Minibinder substitutions against a putative pre-16S rRNA nuclease

The target is a putative pre-16S rRNA nuclease from Peptoniphilus.

Target sequence: MNRFLGLDVGDKYIGVSISDTTCTIASNLVTIRRTSNDKAYEEIEGILNDYNIGTVVVGVPINMDGSDTVMSKRIRKFARKLTPKFGVEVIFQDERFTSIEAERTLIQSNVRRENRKKYIDQLAASIILQTYIDRMNNDND

Starting binder sequence: SRVRRLLRRAERLAGDEASAFSFEPRRDGRGPFYRVTLRFPDRTEIYRLSRSKALRVLRRLITLLGFLESPGITDVNALAIAQMVASLALAQ

Predicted complex (target, then binder):
Amino acid sequence: MNRFLGLDVGDKYIGVSISDTTCTIASNLVTIRRTSNDKAYEEIEGILNDYNIGTVVVGVPINMDGSDTVMSKRIRKFARKLTPKFGVEVIFQDERFTSIEAERTLIQSNVRRENRKKYIDQLAASIILQTYIDRMNNDND
Amino acid sequence: SRVRRLLRRAERLAGDEASAFSFEPRRDGRGPFYRVTLRFPDRTEIYRLSRSKALRVLRRLITLLGFLESPGITDVNALAIAQMVASLALAQ
């Protein structure tokens, strides 16, 4: 399988990232507005088919002790439907520090405060996927 | 080498601001490593990274620089890039 997809599932938006064909680098792809679950699944299906994706990495905002939050449970419920619907493997990636890294990057890059929340959400999907890729590639180092 | 390939990609994304960082293979009594030099306006910082850490830093840097090419993000400068690499070098 050539590419991985990354998802940052929020209440109103899903940030989508994609790996290159060598699964080395994650980059931003698109943001999906969650007008309904059916529409969100339809948009994800289009992306999965367009890029021939077999694996989807989904960020989960778990507690510091590793236990699920209300939000992480809802994310797992949403994401677990991807396998029976579309035949993909779903991998959950711990995202406890993703927003801190994204915000730091944007501040260091002089992004205006008014734009930071939008870009944090977009960048988070790339950080989630890149973190998983780095774990996966650790044995190759 | 893979580090060299990733470094060239990071340099292309950084453009003129690639002068903010260098990754150089070195060897001393403890063995091979990468000497990472970060050039700030008022100082130079030097980091010693293993090959695996250098790869992780470069992969993450490429992702971040690629995102920062987004329309609406216009003021990424050498200081920002040096700070970014320093943060990545210090991260676990």
């Amino acid at each position: 399988m050539n590419r991985f997809l990354g998802l940052d599932v929020g209440d109103k938006y899903i940030g989508v990232s994609i790996s290159d064909t060598t699964c080395t680098i994650a980059s931003n792809l698109v943001t999906i507005r969650r007008t309904s679950n059916d529409k969100a699944y339809e948009e994800i299906e289009g992306i999965l088919n367009d890029y021939n994706i077999g694996t989807v990495v989904v960020g989960v905002p778990i507690n510091m002790d590793g236990s699920d939050t209300v939000m992480s449970k809802r994310i797992r419920k949403f994401a677990r439907k991807l396998t029976p619907k579309f035949g993909v493997e779903v991998i959950f990636q711990d995202e406890r520090f993703t927003s801190i890294e994204a915000e730091r990057t944007l501040i260091q890059s002089n992004v205006r405060r008014e734009n930071r929340k939008k870009y944090i959400d977009q960048l988070a999907a790339s950080i989630i996927l890149q973190t998983y890729i780095d774990r996966m590639n650790n044995d190759n180092d | 080498s893979r580090v060299r390939r990733l470094l060239r990609r990071a340099e292309r994304l950084a453009g003129d601001e690639a002068s903010a960082f260098s990754f150089e293979p070195r060897r001393d009594g403890r063995g091979p490593f990468y000497r990472v030099t970060l050039r700030f306006p008022d100082r130079t910082e030097i980091y010693r990274l293993s090959r695996s850490k250098a790869l992780r830093v470069l992969r993450r840097l490429i992702t971040l620089l690629g995102f920062l090419e987004s329309p609406g993000i216009t003021d990424v400068n050498a200081l920002a890039i040096a700070q970014m690499v320093a943060s990545l070098a210090l991260a676990q």

All structures here are computed, and every effect comes from comparing modelled interfaces rather than from measurement.

1. What does L88K, in helix 4 of the binder, do to the starting design? Prediction: Binding is much weaker. The leucine only grazes target E101, and with lysine the model cannot place the binder reliably. Losing so faint a contact does not explain the result. The starting design remains the running best.

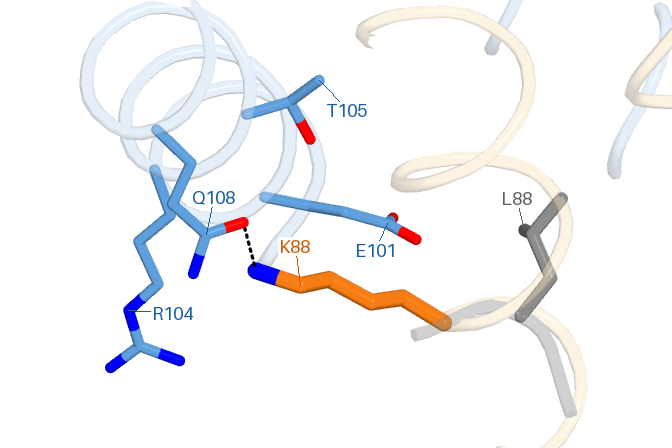
L88K is shown near target E101, R104, T105 and Q108, with the old side chain gray, the new one orange and target residues blue. Only one of the repeated predictions is pictured each time, with dashes for its possible hydrogen bonds; the discussion ignores those that don't recur across predictions.

2. How does F67V, in binder helix 3, fare? Prediction: It greatly diminishes binding. The phenylalanine rests against target Y119, Q122 and L123, whereas the valine mutant has no dependable docked position. Valine is also hydrophobic, but probably too short to cover the surface that the ring spans. The substitution is dropped.

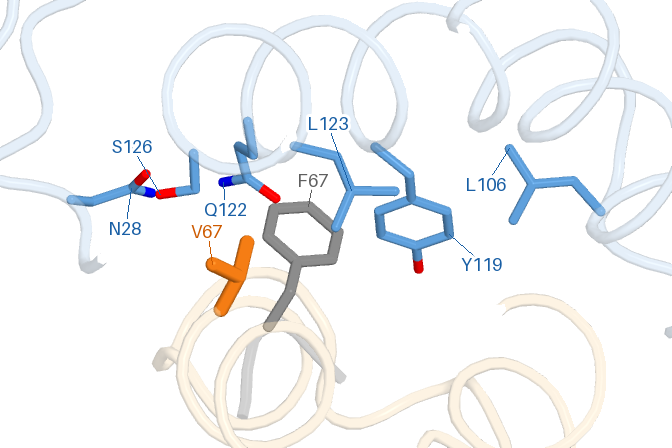
F67V is shown with target N28, L106, Y119, Q122, L123 and S126.

3. What follows from S87D in helix 4? Prediction: Binding is stronger. Serine and aspartate both hydrogen-bond to target Q108. A charged carboxylate may be the better partner for the glutamine amide, though the unchanged contact does not establish the cause. This mutant becomes the running best.

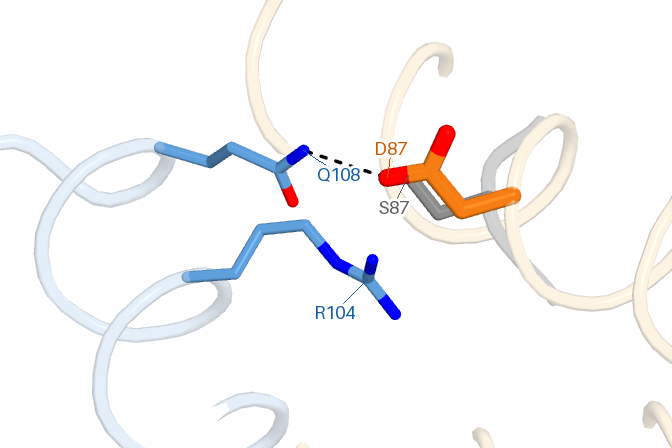
S87D is shown with target R104 and Q108.

4. What is the effect of P71A, at the end of helix 3? Prediction: It boosts binding. The proline makes a backbone hydrogen bond to target Y119, while the alanine packs against that tyrosine, and binder S52 gains contact with target D141. Removing proline's backbone constraint may let the helix end settle more comfortably. P71A joins S87D in the running best.

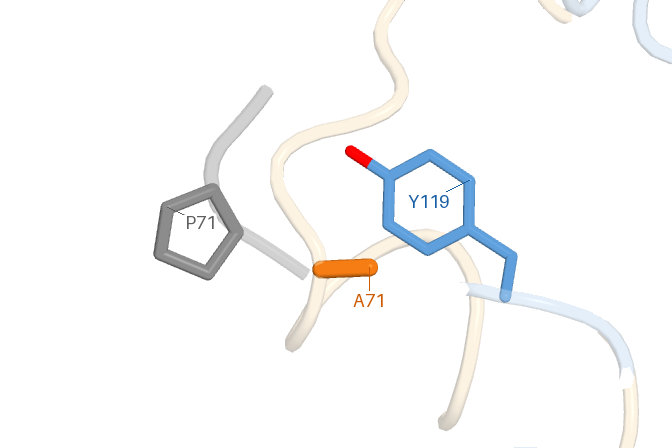
P71A is shown beside target Y119.

5. How do R56Y and R60M in helix 3 combine with I73V and D75N in the following loop? Prediction: Binding is far weaker. Binder R60 forms salt bridges with target E101 and D134 and a hydrogen bond to T131; methionine keeps only the packing on Q130. Binder Y56 still touches target D134 but loses N138, and the shorter V73 keeps target V111 but loses Y119. Binder N75 lacks the earlier backbone hydrogen bond with target N110. Removing two positive charges beside an acidic patch is a plausible cause, but no substitution is tested separately. None is kept.

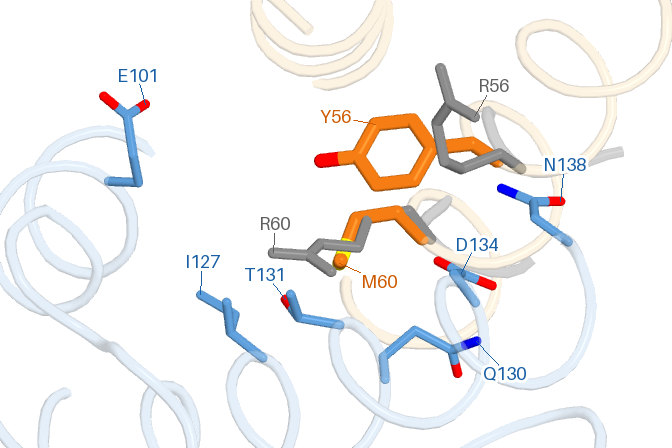
R60M and R56Y are shown with target E101, I127, Q130, T131, D134 and N138.

6. What happens with L68F in helix 3? Prediction: Binding falls sharply. Leucine lies against target S109, and phenylalanine reaches T105 as well. However, binder R60, T63 and L64 lose their packing on target T131, Q130 and I127, respectively. The larger ring may lever the helix away from its other partners. The running best keeps L68.

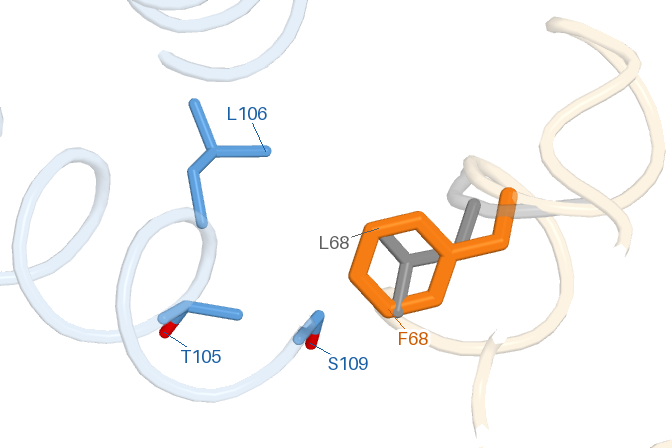
L68F is shown with target T105, L106 and S109.

7. What comes of R56Q, F67M and L68F in helix 3, with Q83E in helix 4? Prediction: Together they greatly diminish binding. The original residues touch target D134 and N138 (binder R56), the Y119 patch (F67), S109 (L68) and Q108 (Q83). The mutant yields no trustworthy complex. L68F is unfavorable alone, but its share here cannot be separated, and the set is discarded.

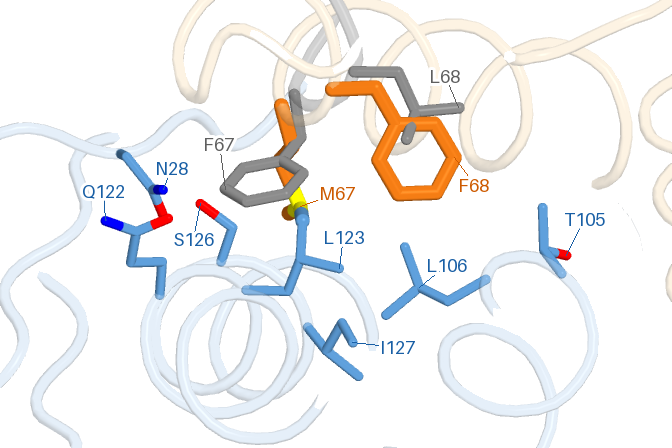
F67M and L68F are shown with target N28, T105, L106, Q122, L123, S126 and I127.

8. How does the binder respond to T63F, in the middle of helix 3? Prediction: Binding is much weaker. Threonine hydrogen-bonds to the backbone of target A26 and to Q130. Phenylalanine packs against target S126, I127 and Q130 but has no hydroxyl to make either bond. Binder L64 and F67 pick up contacts while R56 and R59 lose some, suggesting that the helix shifts around the ring. Extra packing apparently cannot replace the small polar anchor, so T63 stays.

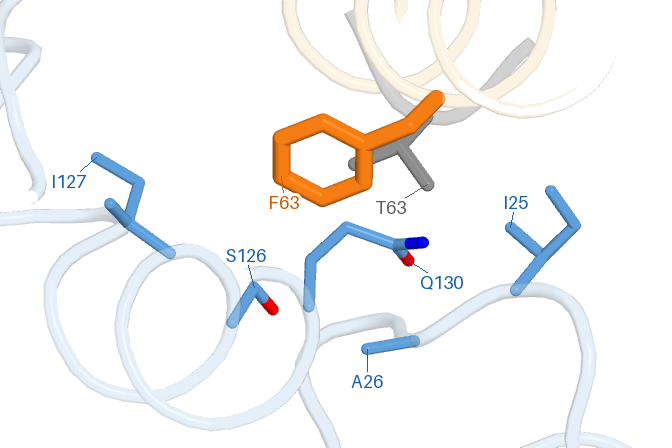
T63F is shown with target I25, A26, S126, I127 and Q130.

9. What do F67Y and A71V in helix 3 do alongside the loop substitutions I73L and V76I? Prediction: They diminish binding. Tyrosine preserves the ring's contacts, adds target N28 and hydrogen-bonds to Q122. The other three positions keep their partners among target Y119, V111 and S109. Farther along helix 3, binder R56, R59 and R60 lose packing on target N138, N137 and T131. Added bulk at one end may disturb the other, though no single substitution can be blamed. The running best is unchanged.

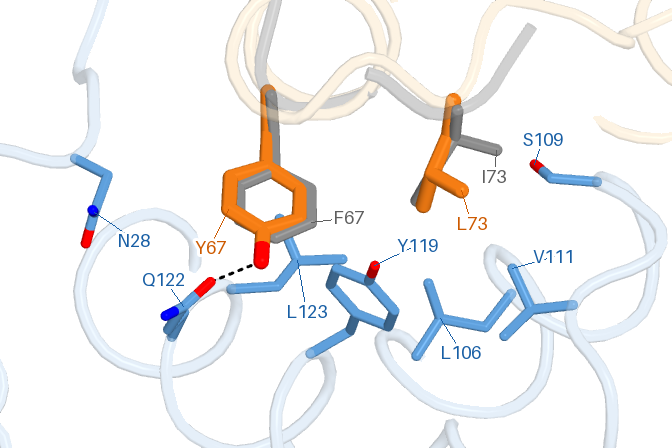
F67Y and I73L are shown with target N28, L106, S109, V111, Y119, Q122 and L123.

10. What is the result of S1D at the N-terminus, R56S in helix 3, D75M in the loop and A80E in helix 4? Prediction: Binding drops steeply. Binder E80 packs against target Q108 and S109, which alanine only brushes, and hydrogen-bonds to N110. Meanwhile, binder M75 loses the backbone hydrogen bond with that same N110, and S56 gives up target N138 and scarcely reaches D134. Position 1 makes no lasting contact either way, but binder R2 loses its salt bridge to target D141. The losses seem to outweigh the gains, and all four are dropped.

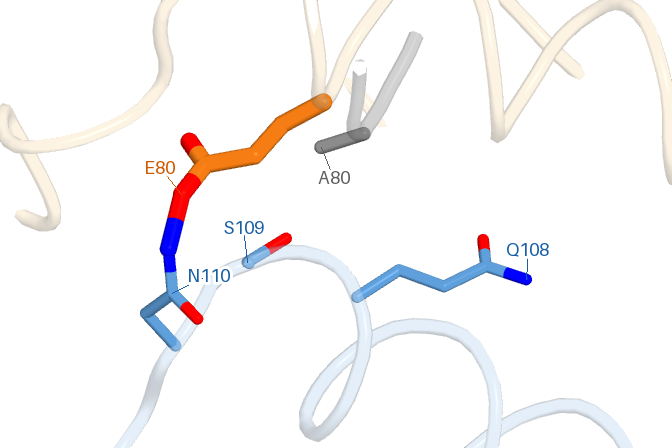
A80E is shown with target Q108, S109 and N110.

11. How does V76S, in the loop between helices 3 and 4, compare with the running best? Prediction: Binding is weaker. Valine makes only glancing contact with target S109, and serine has no persistent partner. That small difference explains little, although valine might help hold the loop in shape. V76 is retained.

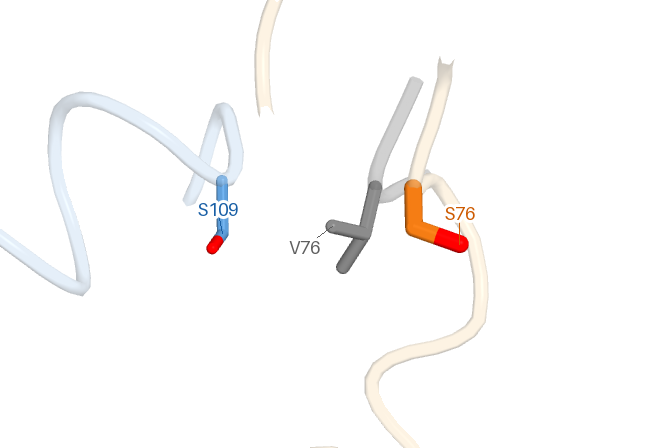
V76S is shown near target S109.

12. What does L90Q, near the end of helix 4, do? Prediction: Binding is essentially unchanged. Neither side chain engages the target consistently, which probably explains why a polar residue can replace a hydrophobic one. Binder R60 loses its packing on target T131 with little apparent cost. The running best stays as it is.

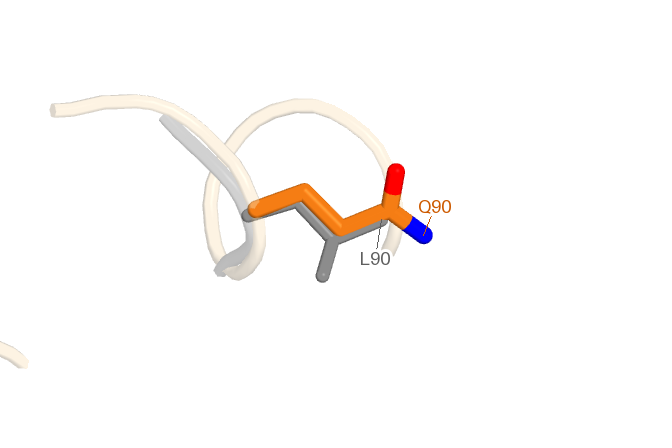
L90Q is shown with no target residue close enough to be drawn.

13. How do L6T in helix 1, F67M in helix 3, and A80F and Q83L in helix 4 fare together? Prediction: Binding is greatly diminished. Beforehand, binder L6 skims target T24, A80 skims Q108 and S109, Q83 leans on Q108, and F67 covers the Y119 patch. Afterward, no reliable binding position emerges. A flexible methionine may be a poor stand-in for the flat ring, but the other changes could also contribute. The mutant is set aside.

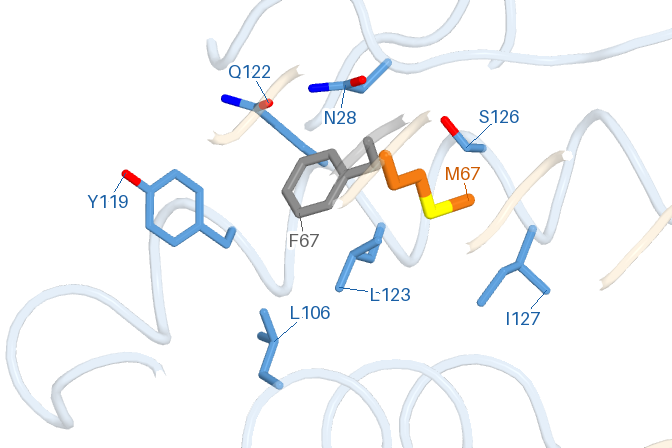
F67M is shown with target N28, L106, Y119, Q122, L123, S126 and I127.

14. What happens when E69D in helix 3 accompanies A82V, L88K and L90Q in helix 4? Prediction: The combination boosts binding. Binder K88 forms a salt bridge with target E101, which leucine hardly touches, while positions 69, 82 and 90 stay out of steady contact. Binder R51 takes over from R2 in pairing with target D141. Binder R60 and L68 gain packing on target E101 and T105, as R56 and R60 lose it on N138 and T131. The lysine bridge is a tempting explanation, yet L88K alone is strongly unfavorable in the starting design, so its effect seems to depend on the surrounding sequence. The credit belongs to the group, and all four enter the running best.

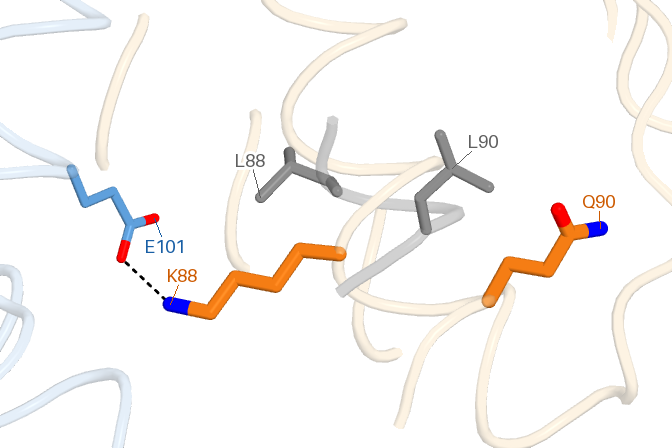
L88K and L90Q are shown with target E101, with the old binder laid onto the new pose.

15. What follows from F67Y in helix 3, I73M in the loop, and A80T and I81A in helix 4? Prediction: Binding is far weaker. In the running best, F67 touches target N28, Y119, Q122 and L123, I73 touches V111 and Y119, and both A80 and I81 meet Q108. The mutant cannot be docked with confidence. Tyrosine at 67 still allows a defined complex in mutant 9, so its hydroxyl may not be the whole cause. Nothing is carried forward.

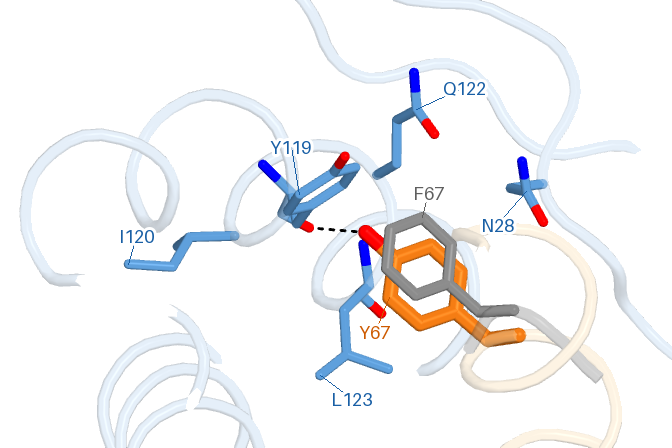
F67Y is shown with target N28, Y119, I120, Q122 and L123.

16. What is the effect of F67R alone, in helix 3? Prediction: It severely diminishes binding. Phenylalanine sits among target N28, Y119, Q122 and L123, but arginine leaves the binder's placement uncertain. A flexible, charged side chain probably suits this uncharged, partly hydrophobic patch poorly. Taken with F67V, this suggests that neither length nor hydrophobicity alone replaces the ring. F67 stays.

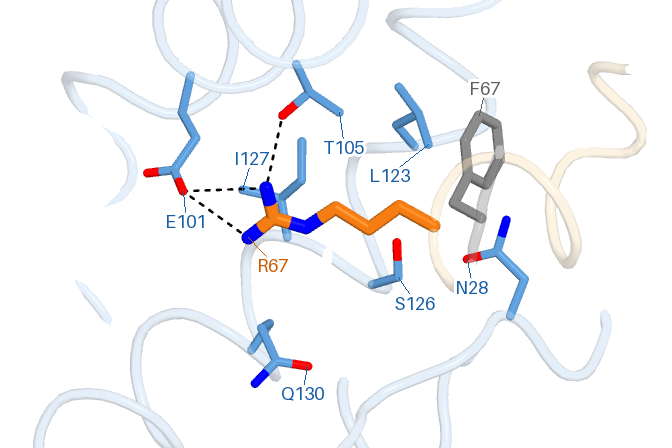
F67R is shown with target N28, E101, T105, L123, S126, I127 and Q130.

17. How does L64F, in helix 3, fare? Prediction: Binding weakens greatly. Phenylalanine keeps leucine's contacts with target L123 and I127 and adds E101 and T105. Yet binder R60 and T63 lose packing on target Q130 and S126, and R51 loses its salt bridge to D141. As at position 68, the ring seems too bulky, gaining local contact while displacing its neighbors. The running best keeps leucine.

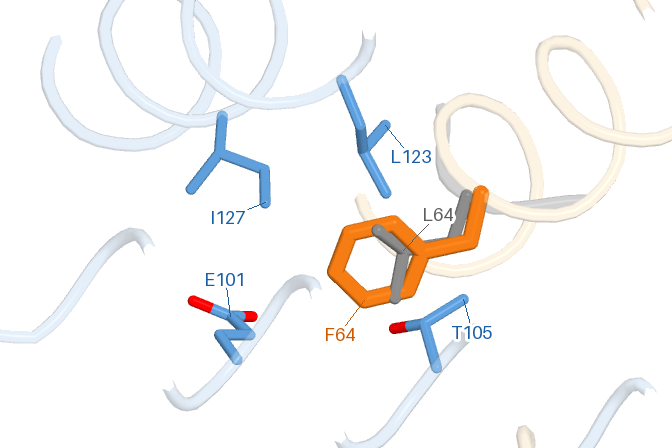
L64F is shown with target E101, T105, L123 and I127.

18. What does R59I do in helix 3? Prediction: Binding is much weaker. Arginine lies along target T24 and I25 and forms a salt bridge with D134, while isoleucine retains only T24. The contacts of binder R51 with target D141 and binder L64 with target L123 also suffer. This site appears to need both arginine's long reach and its charged tip. The substitution is not kept.

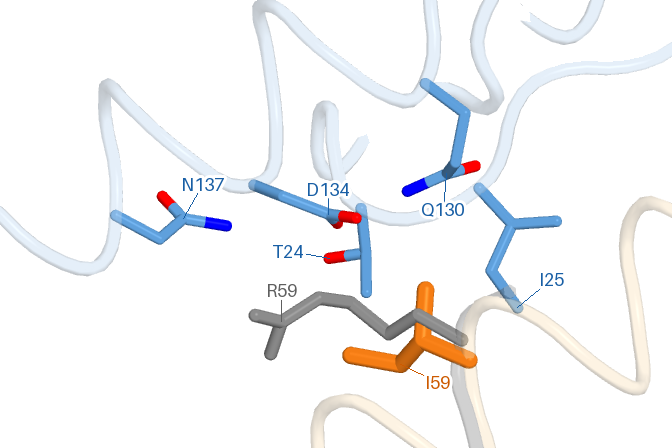
R59I is shown with target T24, I25, Q130, D134 and N137.

19. What comes of S52D, R60Q, F67L and L68I, all in helix 3? Prediction: They diminish binding by a wide margin. Binder S52 has no steady partner, but R60 bridges target E101 and D134, F67 covers the Y119 patch, and L68 meets T105 and S109. The mutant has no convincing bound arrangement. Losing the charge and the ring together is a likely cause, though their separate effects are unresolved. The running best stands.

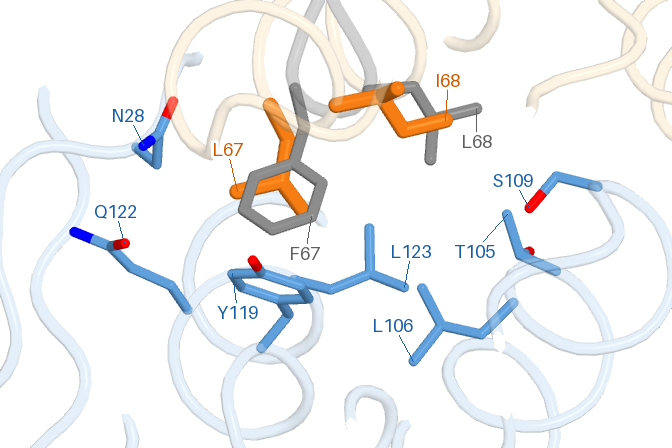
F67L and L68I are shown with target N28, T105, L106, S109, Y119, Q122 and L123.

The best design overall is mutant 14, which carries E69D, P71A, A82V, S87D, L88K and L90Q. Its modelled interface is confident, and its predicted binding is far stronger than that of the starting design.

Final binder sequence: SRVRRLLRRAERLAGDEASAFSFEPRRDGRGPFYRVTLRFPDRTEIYRLSRSKALRVLRRLITLLGFLDSAGITDVNALAIVQMVADKAQAQ

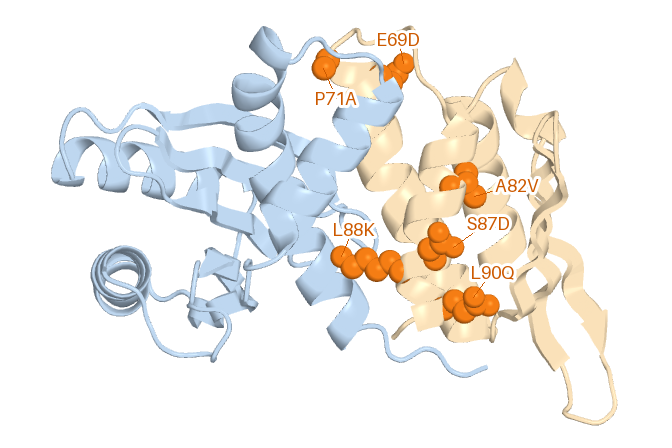
The final complex is shown with the target pale blue, the binder pale orange and the side chains that differ from the start as orange spheres.

What does this target want from a binder? The predictions favor an interface carried by helix 3, with positive charge facing the target's acidic residues. Binder R59 pairs with target D134, R60 with E101 and D134, and R51 with D141, while R56 lies against D134. Next come a small hydroxyl-bearing residue at binder 63, for target A26 and Q130, and leucines at 64 and 68, for target L123 and I127 and for T105 and S109, respectively. Phenylalanine is favored at binder 67, against target Y119, Q122 and L123.

Around this core, the predictions favor alanine over proline at binder 71 and valine at 76, with I73 and D75 holding the loop against target V111, Y119 and N110. In helix 4, aspartate is preferred to serine at 87, although it is not among the final design's steady contacts. Binder K88 pairs with target E101 but is supported only in the final combination. The changes to avoid are phenylalanine at 63, 64 or 68, loss of the ring at 67, and removal of the helix 3 arginines, an effect isolated only at 59.